Fitting an antibody to a polar patch on 2-iminobutanoate/2-iminopropanoate deaminase

A surface made largely of lysines, small side chains and exposed backbone is awkward to bind. It offers little hydrophobic bulk to bury, and each polar group taken out of water needs a new partner. An antibody Fv faced that problem at a site on 2-iminobutanoate/2-iminopropanoate deaminase. All the structures and binding effects described here were computed, and none was measured.

Target sequence: MSSLIRKVISTAKAPGAIGPYSQAVLVDRTLYISGQIGMNPSSGQLVPGGVTEEANQALKNMGEILKAAGCDFTNVVKTTVLLADINDFNTVNEIYKQYFKSSFPARAAYQVAALPKGGRVEIEAVAVQGPLTTA

Starting antibody: VH: EVQLVQSGAEVKKPGSSVKVSCKASGYDATSNRFSWVRQAPGQGLEWMGEINILNGKAYYAQKFQGRVTITADESTSTAYMELSSLRSEDTAVYYCAREFAVDGSVYTYWGQGTLVTVSS VL: NFMLTQPHSVSESPGKTVTISCTRSSGNIDDDPVQWYQQRPGSAPTTVIYRSNKRPSGVPDRFSGSIDSSSNSASLTISGLKTEDEADYYCQSDDSSNNIEVFGGGTKLTVL

This is the structural model for those sequences.
């Protein structure tokens, strides 16, 4: 059986890895994207403005990683939304639907005990390189 | 190691087209995006557009929309920039650029440049 | 979309410190990471700063980058100037909303 190529995907336009992980890993056509928080890629700090601004920045960071892999949000098939407070879910959804407009990914969303840097939201994703057709 | 090697210098007449190639070699290109930037004599850097070689999607600066076509061949890790309807003000050095990971750091590397001279 | 404005030229003596500014015309300088490129005469540009304040391996630590939100600008600072630092310097940032890259006009550094 022939081996699959494991390719690290990274861009300076999203927050750099600060530990033993990659921004994303591509195997075959499947892109595994690390969880994104509302971190400003220049300062390395959370953006001000609470969960709304953090969700927007997290998805902006994801968009840069998707772009680096030749993808966009329509290639995302799975997301996991981690919340510091489950009561923020509807607020996060309002931001989320600005990026995911059709062919919505499968999704899990749940509250966690804590997020990195005291963040209010973290979003991870799995994408598949196109072209994709809808059956 | 990491290299971006561009095609050689060209001399062209007004009204013709030029196609410049940029081949990436070395280890993992992390973003797979090629940017094209030109520099007229004595002038600054001017972004023309970019392409991602994994999906062939390109974006162009408005100034060049309709005259520039950027394409890619994933199998050879090569991007191409074609500029049509050439004029004397298109005389410039044309650069490609691409992000690479080196020792855990990700930043932009540049090709050696391709001089295109447009004269009658 | 926005513009990045740099001084046309700066000069300073060997051993001194120079700062080259890069002012963003609209939106926030913090929104998109800033790169700095050095271009010596006859050569292709090379990266001296990425992610606004990080140095590539091999770039001396006398090169540093910073952001000033109040003036909406980025800066490249070169301390302990050497004659080999004489070059053109360009800042660059993405306009993420429009999927374009924006370059500053460039600054000629003369070391006298």
């Amino acid at each position: 059986m022939s081996s699959l190529i494991r390719k690290v995907i990274s861009t300076a336009k999203a927050p750099g890895a600060i530990g033993p992980y990659s921004q994303a890993v591509l195997v075959d056509r499947t892109l595994y994207i690390s969880g994104q928080i509302g971190m400003n890629p220049s300062s390395g700090q959370l953006v001000p403005g609470g969960v709304t601004e953090e969700a927007n920045q997290a998805l902006k960071n994801m968009g840069e990683i998707l772009k680096a892999a030749g993808c966009d949000f329509t290639n995302v098939v799975k997301t996991t939304v981690l919340l510091a407070d489950i009561n923020d879910f509807n607020t996060v959804n309002e931001i989320y639907k600005q990026y995911f407009k059709s062919s919505f990914p499968a999704r899990a969303a749940y509250q966690v005990a804590a997020l990195p840097k005291g963040g209010r939201v973290e979003i991870e994703a799995v994408a598949v390189q196109g072209p994709l057709t809808t059956a | 190691e990491v290299q971006l090697v561009q095609s050689g210098a060209e001399v062209k007449k007004p009204g013709s087209s030029v196609k410049v190639s940029c081949k990436a070699s070395g280890y993992d290109a992390t973003s797979n995006r090629f940017s094209w930037v030109r520099q007229a004599p004595g002038q600054g850097l001017e972004w023309m557009g970019e392409i991602n070689i994994l999906n062939g999607k390109a974006y162009y600066a408005q100034k060049f929309q309709g005259r520039v076509t950027i394409t890619a061949d994933e199998s050879t890790s090569t991007a191409y920039m074609e500029l049509s309807s050439l004029r004397s003000e298109d005389t410039a050095v044309y650069y490609c650029a691409r992000e690479f990971a080196v020792d855990g750091s990700v930043y932009t590397y540049w090709g050696q440049g391709t001089l295109v001279t447009v004269s009658s | 979309n926005f513009m990045l404005t740099q001084p046309h030229s700066v000069s300073e003596s060997p051993g001194k410190t120079v700062t080259i500014s890069c002012t963003r015309s609209s939106g926030n300088i913090d929104d998109d990471p800033v790169q700095w490129y050095q271009q010596r005469p006859g050569s292709a540009p090379t990266t001296v700063i990425y992610r606004s304040n990080k140095r590539p391996s091999g770039v001396p630590d006398r090169f540093s980058g910073s952001i000033d939100s109040s003036s909406n600008s980025a800066s490249l600072t070169i301390s302990g100037l050497k004659t080999e630092d004489e070059a053109d310097y360009y800042c660059q940032s993405d306009d993420s909303s429009n999927n374009i890259e924006v370059f500053g006009g460039g600054t000629k550094l003369t070391v006298l």

Numbering runs sequentially along each chain, without an antibody numbering scheme. Antibody residues are marked heavy or light. Each mutant was made from, and compared with, the best design so far, called the parent.

The first mutant, light V34P, replaced a valine that grazed target S42. Predicted affinity fell sharply, and no reliable complex emerged. Proline removes a backbone NH and restricts the chain, so a second one beside light P33 may have distorted the loop.

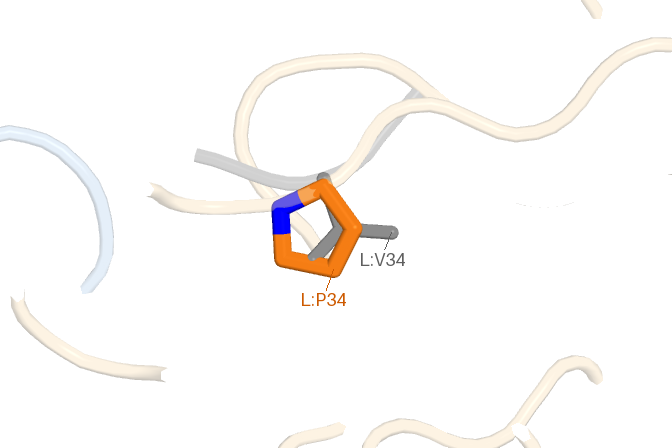
Light V34P, with no target residue near enough to draw; close-ups show the old side chain in gray, the new one in orange and target residues in blue. Here and below, any dashes link polar atoms that lie close in one sampled model; the discussion ignores those that don't recur across predictions.

Heavy S31Y changed a serine in light contact with target S10 and A68. Predicted affinity decreased. The tyrosine only brushed those residues and target A69. Although heavy E50 gained a salt bridge to target K67, heavy T30 and N52 lost hydrogen bonds to the backbone of target S10 and A68, respectively. The ring probably displaced its neighbors.

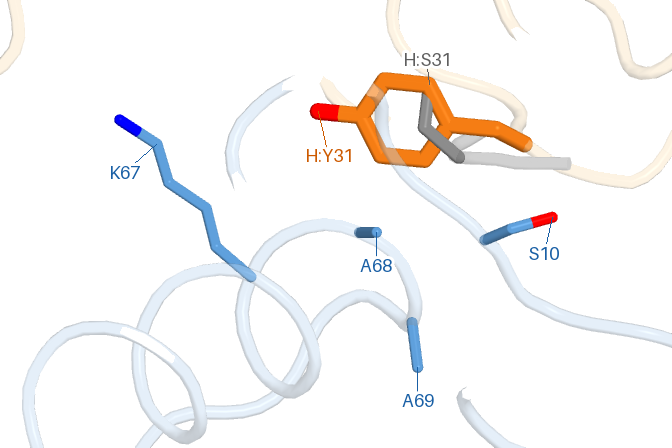
Heavy S31Y beside target S10, K67, A68 and A69.

Next came heavy S31L, heavy E50R and light D94T. The serine lay near target S10 and A68, the glutamate grazed target K67, and the aspartate formed a salt bridge with target K13. A large decrease in predicted affinity followed, with no dependable binding geometry. Removing two acids and adding an arginine near lysines was plausibly unfavorable, though no mutation was tested separately.

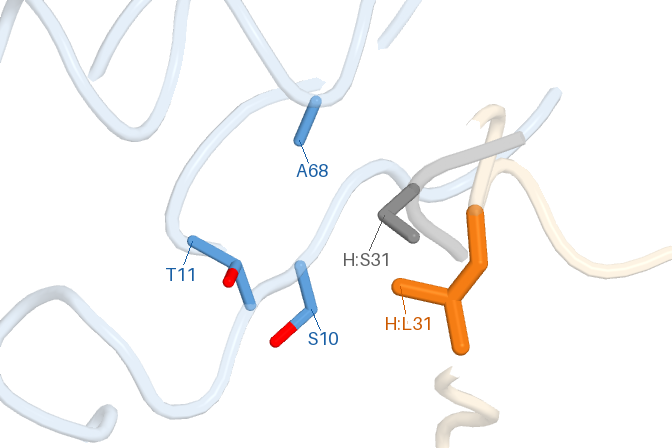
Heavy S31L laid onto the parent's pose, with target S10, T11 and A68.

Light R51W replaced an arginine that hydrogen-bonded to the backbone of target T11 and A14 and rested against target A12. Predicted affinity dropped steeply, and the antibody could not be placed with confidence. Tryptophan likely could not reproduce the way arginine donates hydrogen bonds to several carbonyls at once.

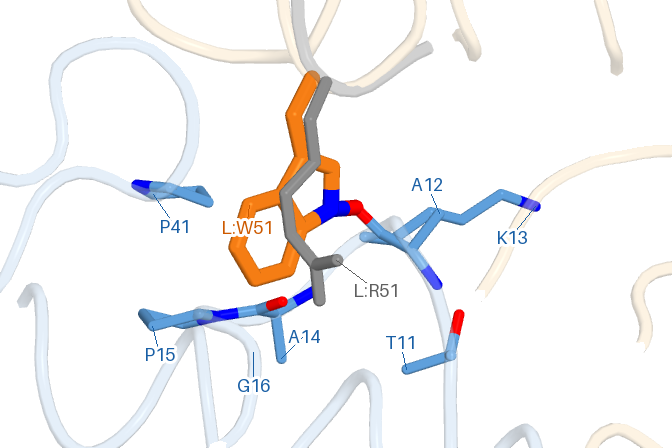
Light R51W with target residues T11 through G16 and P41.

Heavy A29E was paired with heavy E99T. The alanine just reached target K7 and V8, while the glutamate hydrogen-bonded to target T11 and the A12 backbone and made a salt bridge with target K13. Predicted affinity decreased greatly, leaving no convincing complex. Losing the glutamate's network seems the likelier cause, but the two effects were not separated.

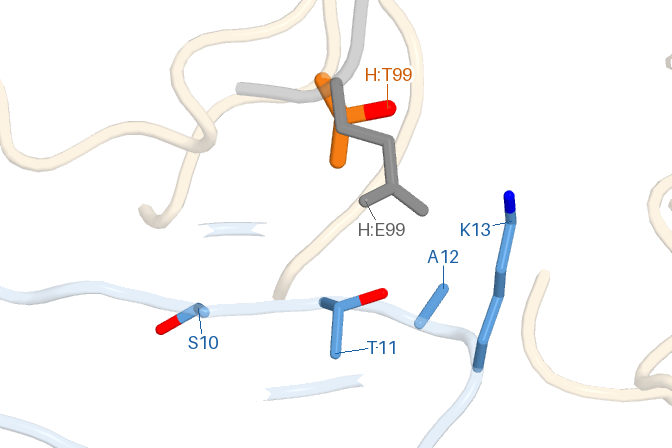
Heavy E99T with target S10, T11, A12 and K13.

Another mutant combined heavy L54Y, K57A and E99Y. The leucine sat against target A69, the lysine had no lasting contact, and the glutamate engaged target T11 through K13. The loss in predicted affinity was large, and the binding arrangement became uncertain. Removal of the acid may again have mattered, as may crowding by either tyrosine.

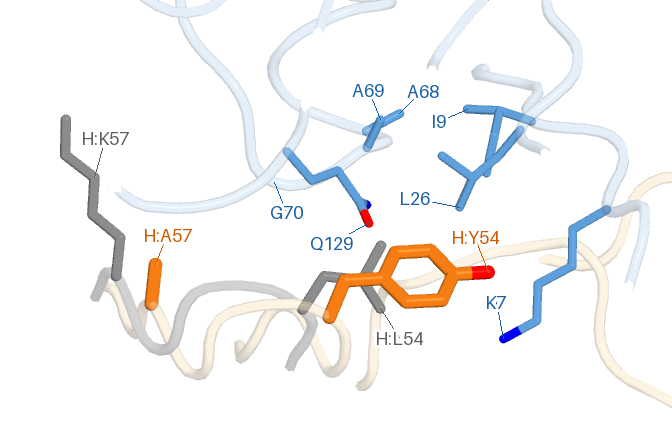
Heavy L54Y and K57A, with target residues including I9, L26, A69 and G70.

Light N53K altered an asparagine at the edge of the interface, just touching target S42. Predicted affinity increased, and this mutant became the parent. The lysine made only glancing contact with target S42 and S43, so the contacts do not explain the gain.

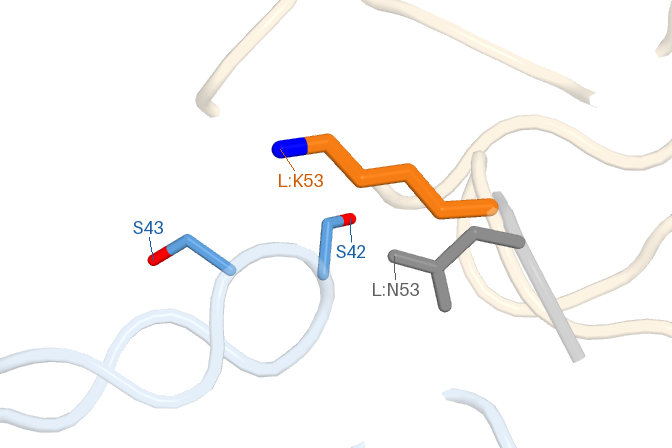
Light N53K near target S42 and S43.

Heavy S31F and E50Q changed the serine beside target S10 and A68 and a glutamate with no steady partner in this parent. Together they brought a sharp decrease in predicted affinity. The phenylalanine packed against target A68 and the light chain gained contacts, but heavy E99 lost its packing with target T11 and its bond to the A12 backbone. The ring may have disturbed that network, although the lost charge could also have contributed.

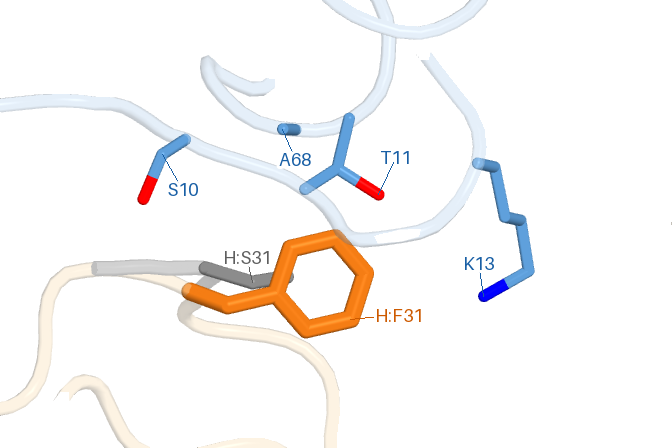
Heavy S31F with target S10, T11, K13 and A68.

Light S96T added a methyl group to a serine that hydrogen-bonded to target E64. Predicted affinity went down. Threonine kept the bond and contacts even appeared elsewhere, leaving the decrease unexplained.

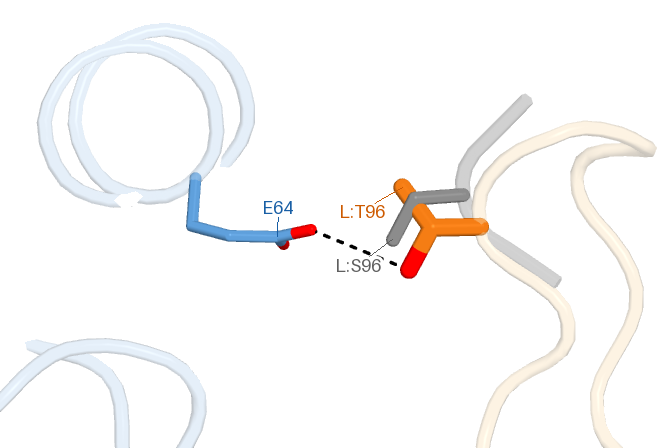
Light S96T beside target E64.

Heavy T30V and V106L came with the reversion light K53N. The threonine lay against target S10 and shared a backbone hydrogen bond with it, the valine covered target S10 and T11, and the lysine skimmed target S42 and S43. Predicted affinity fell a long way, with no trustworthy complex to inspect. The reversion undid an earlier gain, and the heavy mutations may have added a poor fit around target S10.

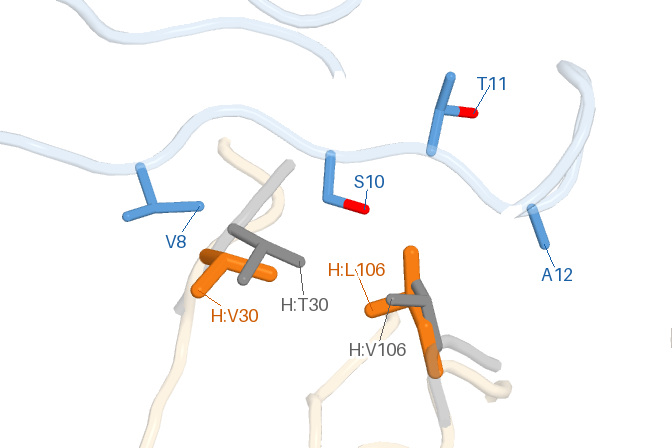
Heavy V106L and T30V with target V8, S10, T11 and A12.

Heavy S31N and light N28S replaced the serine near target S10 and A68 and an asparagine without a persistent contact. The pair increased predicted affinity and was carried forward. Heavy N31 hydrogen-bonded to target T11 and packed against A68, while heavy T30 reached target I9 and heavy N32 gained a backbone bond with target A68. A compact amide seems well matched to this polar spot. Light S28 still had no steady contact, though an indirect contribution remains possible.

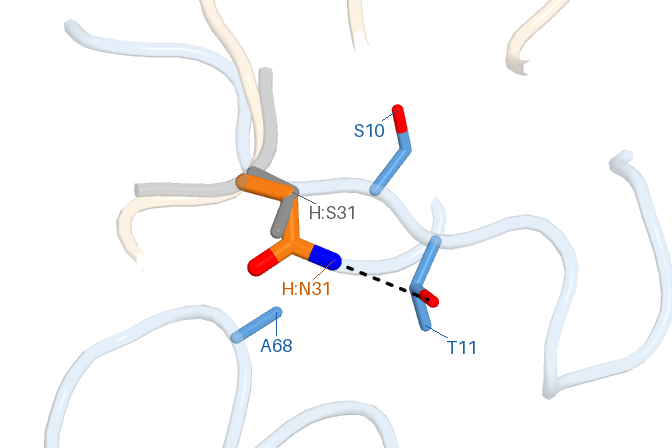
Heavy S31N with target S10, T11 and A68.

Heavy A29L, N32W and N55K followed. The alanine now had no regular partner, and the asparagines bonded to the backbone of target A68 and G70, respectively. Predicted affinity was essentially unchanged, so the parent stayed. The tryptophan packed against target I9, L26, A69 and G70, the lysine formed a salt bridge with target D72, and the leucine grazed target K7. However, heavy T30 lost its packing with target I9 and its bonds to the S10 backbone, which perhaps cancelled the gains.

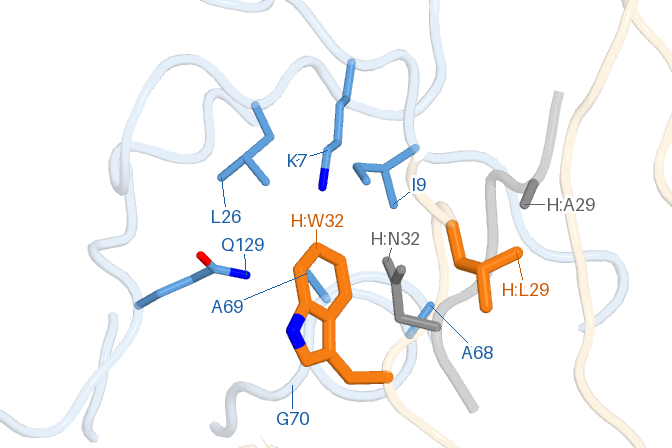
Heavy N32W and A29L, with target residues including K7, I9, L26, A69 and G70.

Heavy N31Y exchanged the asparagine that contacted target T11 and A68 for tyrosine. Predicted affinity decreased steeply. The ring merely brushed target S10, and heavy T30 lost its bonds to that residue's backbone. As with heavy S31Y, aromatic bulk appeared to disrupt the adjacent backbone pairing.

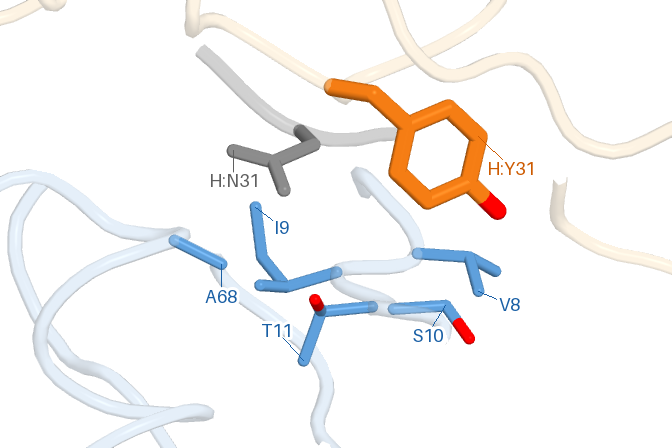
Heavy N31Y with target V8 through T11 and A68.

Light P33E replaced a proline resting on target P41. The result was a much lower predicted affinity and no well-defined complex. A long, charged side chain may have been hard to accommodate in this close contact, even with target K13 nearby.

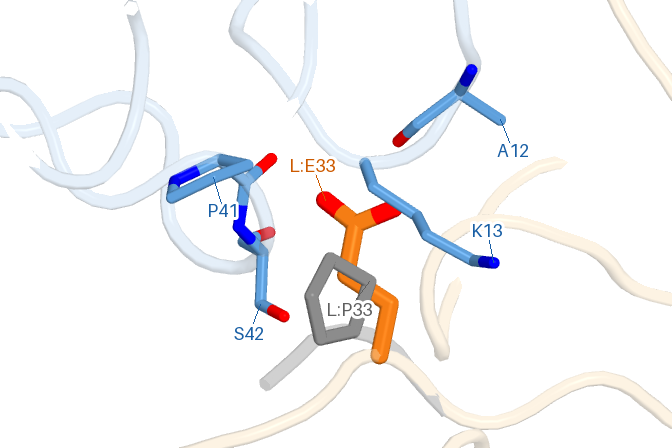
Light P33E with target A12, K13, P41 and S42.

Light D30L changed an aspartate whose backbone hydrogen-bonded to target N40. Predicted affinity rose, making this the new parent. Leucine kept that bond and added packing against target N40, while light R51 and S52 settled against target P41 and S42. Heavy N52 lost its packing with target G70. Since the hydrogen bond came from the main chain, the acid was probably dispensable, and leucine could add contact without burying a charge.

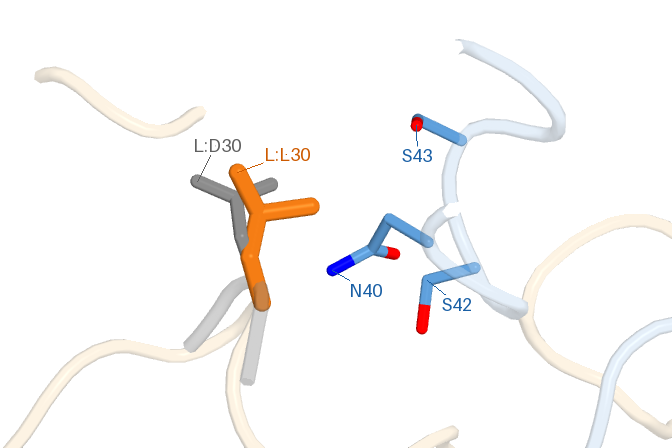
Light D30L with target N40, S42 and S43.

Light P33T substituted the proline, which now lay against both target K13 and P41. Predicted affinity held about level, and the parent was retained. Threonine preserved both contacts, suggesting that a compact, uncharged residue mattered more here than the proline ring itself.

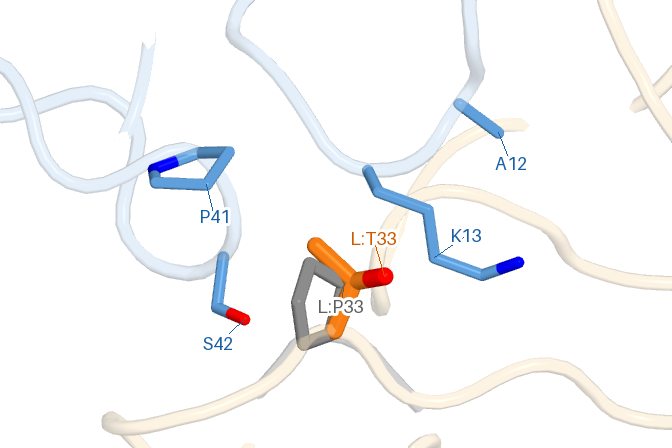
Light P33T with target A12, K13, P41 and S42.

Heavy T30G and V106P were combined with light I100V. The threonine packed along target V8 through S10 and hydrogen-bonded to S10, the valine covered target S10 through A12, and the isoleucine had no stable contact. Predicted affinity increased, and all three mutations were kept. Heavy G30 paired its backbone with target V8 and S10, heavy N31 gained a backbone bond to target S10, and heavy D28 formed a salt bridge with target K7. Heavy P106 lay against target S10 and T11, light V100 still lacked a regular partner, and heavy R33 and E99 lost some packing. Glycine may have let the loop align more closely with the target strand, but no single mutation can take the credit.

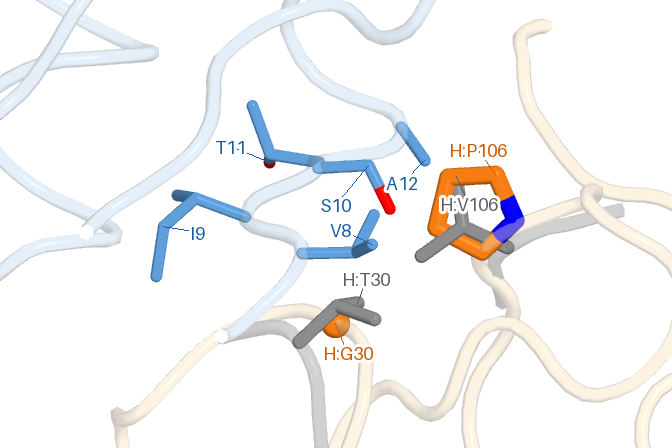
Heavy T30G and V106P with target V8 through A12.

That mutant was the best overall, with predicted affinity far above the start. It carried heavy T30G, S31N and V106P, and light N28S, D30L, N53K and I100V.

Final antibody: VH: EVQLVQSGAEVKKPGSSVKVSCKASGYDAGNNRFSWVRQAPGQGLEWMGEINILNGKAYYAQKFQGRVTITADESTSTAYMELSSLRSEDTAVYYCAREFAVDGSPYTYWGQGTLVTVSS VL: NFMLTQPHSVSESPGKTVTISCTRSSGSILDDPVQWYQQRPGSAPTTVIYRSKKRPSGVPDRFSGSIDSSSNSASLTISGLKTEDEADYYCQSDDSSNNVEVFGGGTKLTVL

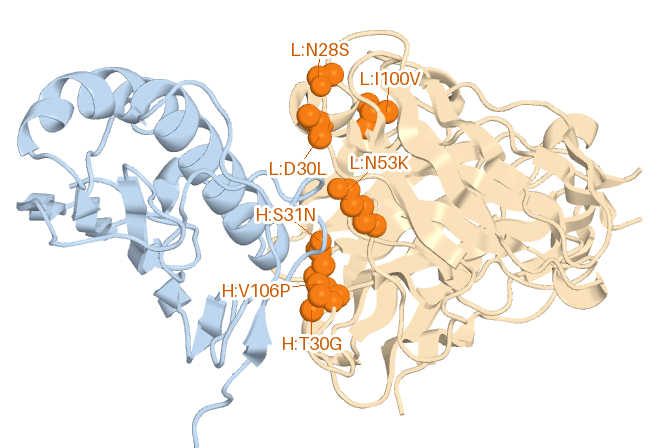
The final complex, with the target in pale blue, the antibody in pale orange and side chains that differ from the start as orange spheres.

The predictions favor a binder that satisfies the target's exposed backbone and polar groups from V8 to A14. In the best design, that meant glycine at heavy 30, a compact amide at heavy 31, arginine at light 51, and acids at heavy 99 and light 94 around target K13, with proline at heavy 106 packed alongside. Asparagines at heavy 32, 52 and 55 bonded to a second stretch of backbone, from target K67 to G70. Near target N40 through S43, the predictions favor leucine at light 30, proline or threonine at light 33 and lysine at light 53, and opposite target E64 they prefer serine to threonine at light 96.

They disfavor aromatic rings at heavy 31, tryptophan at light 51, glutamate at light 33, proline at light 34, and combinations that remove the acids facing target K13. Extra packing appeared worthwhile only when the hydrogen bonds to the target's backbone survived.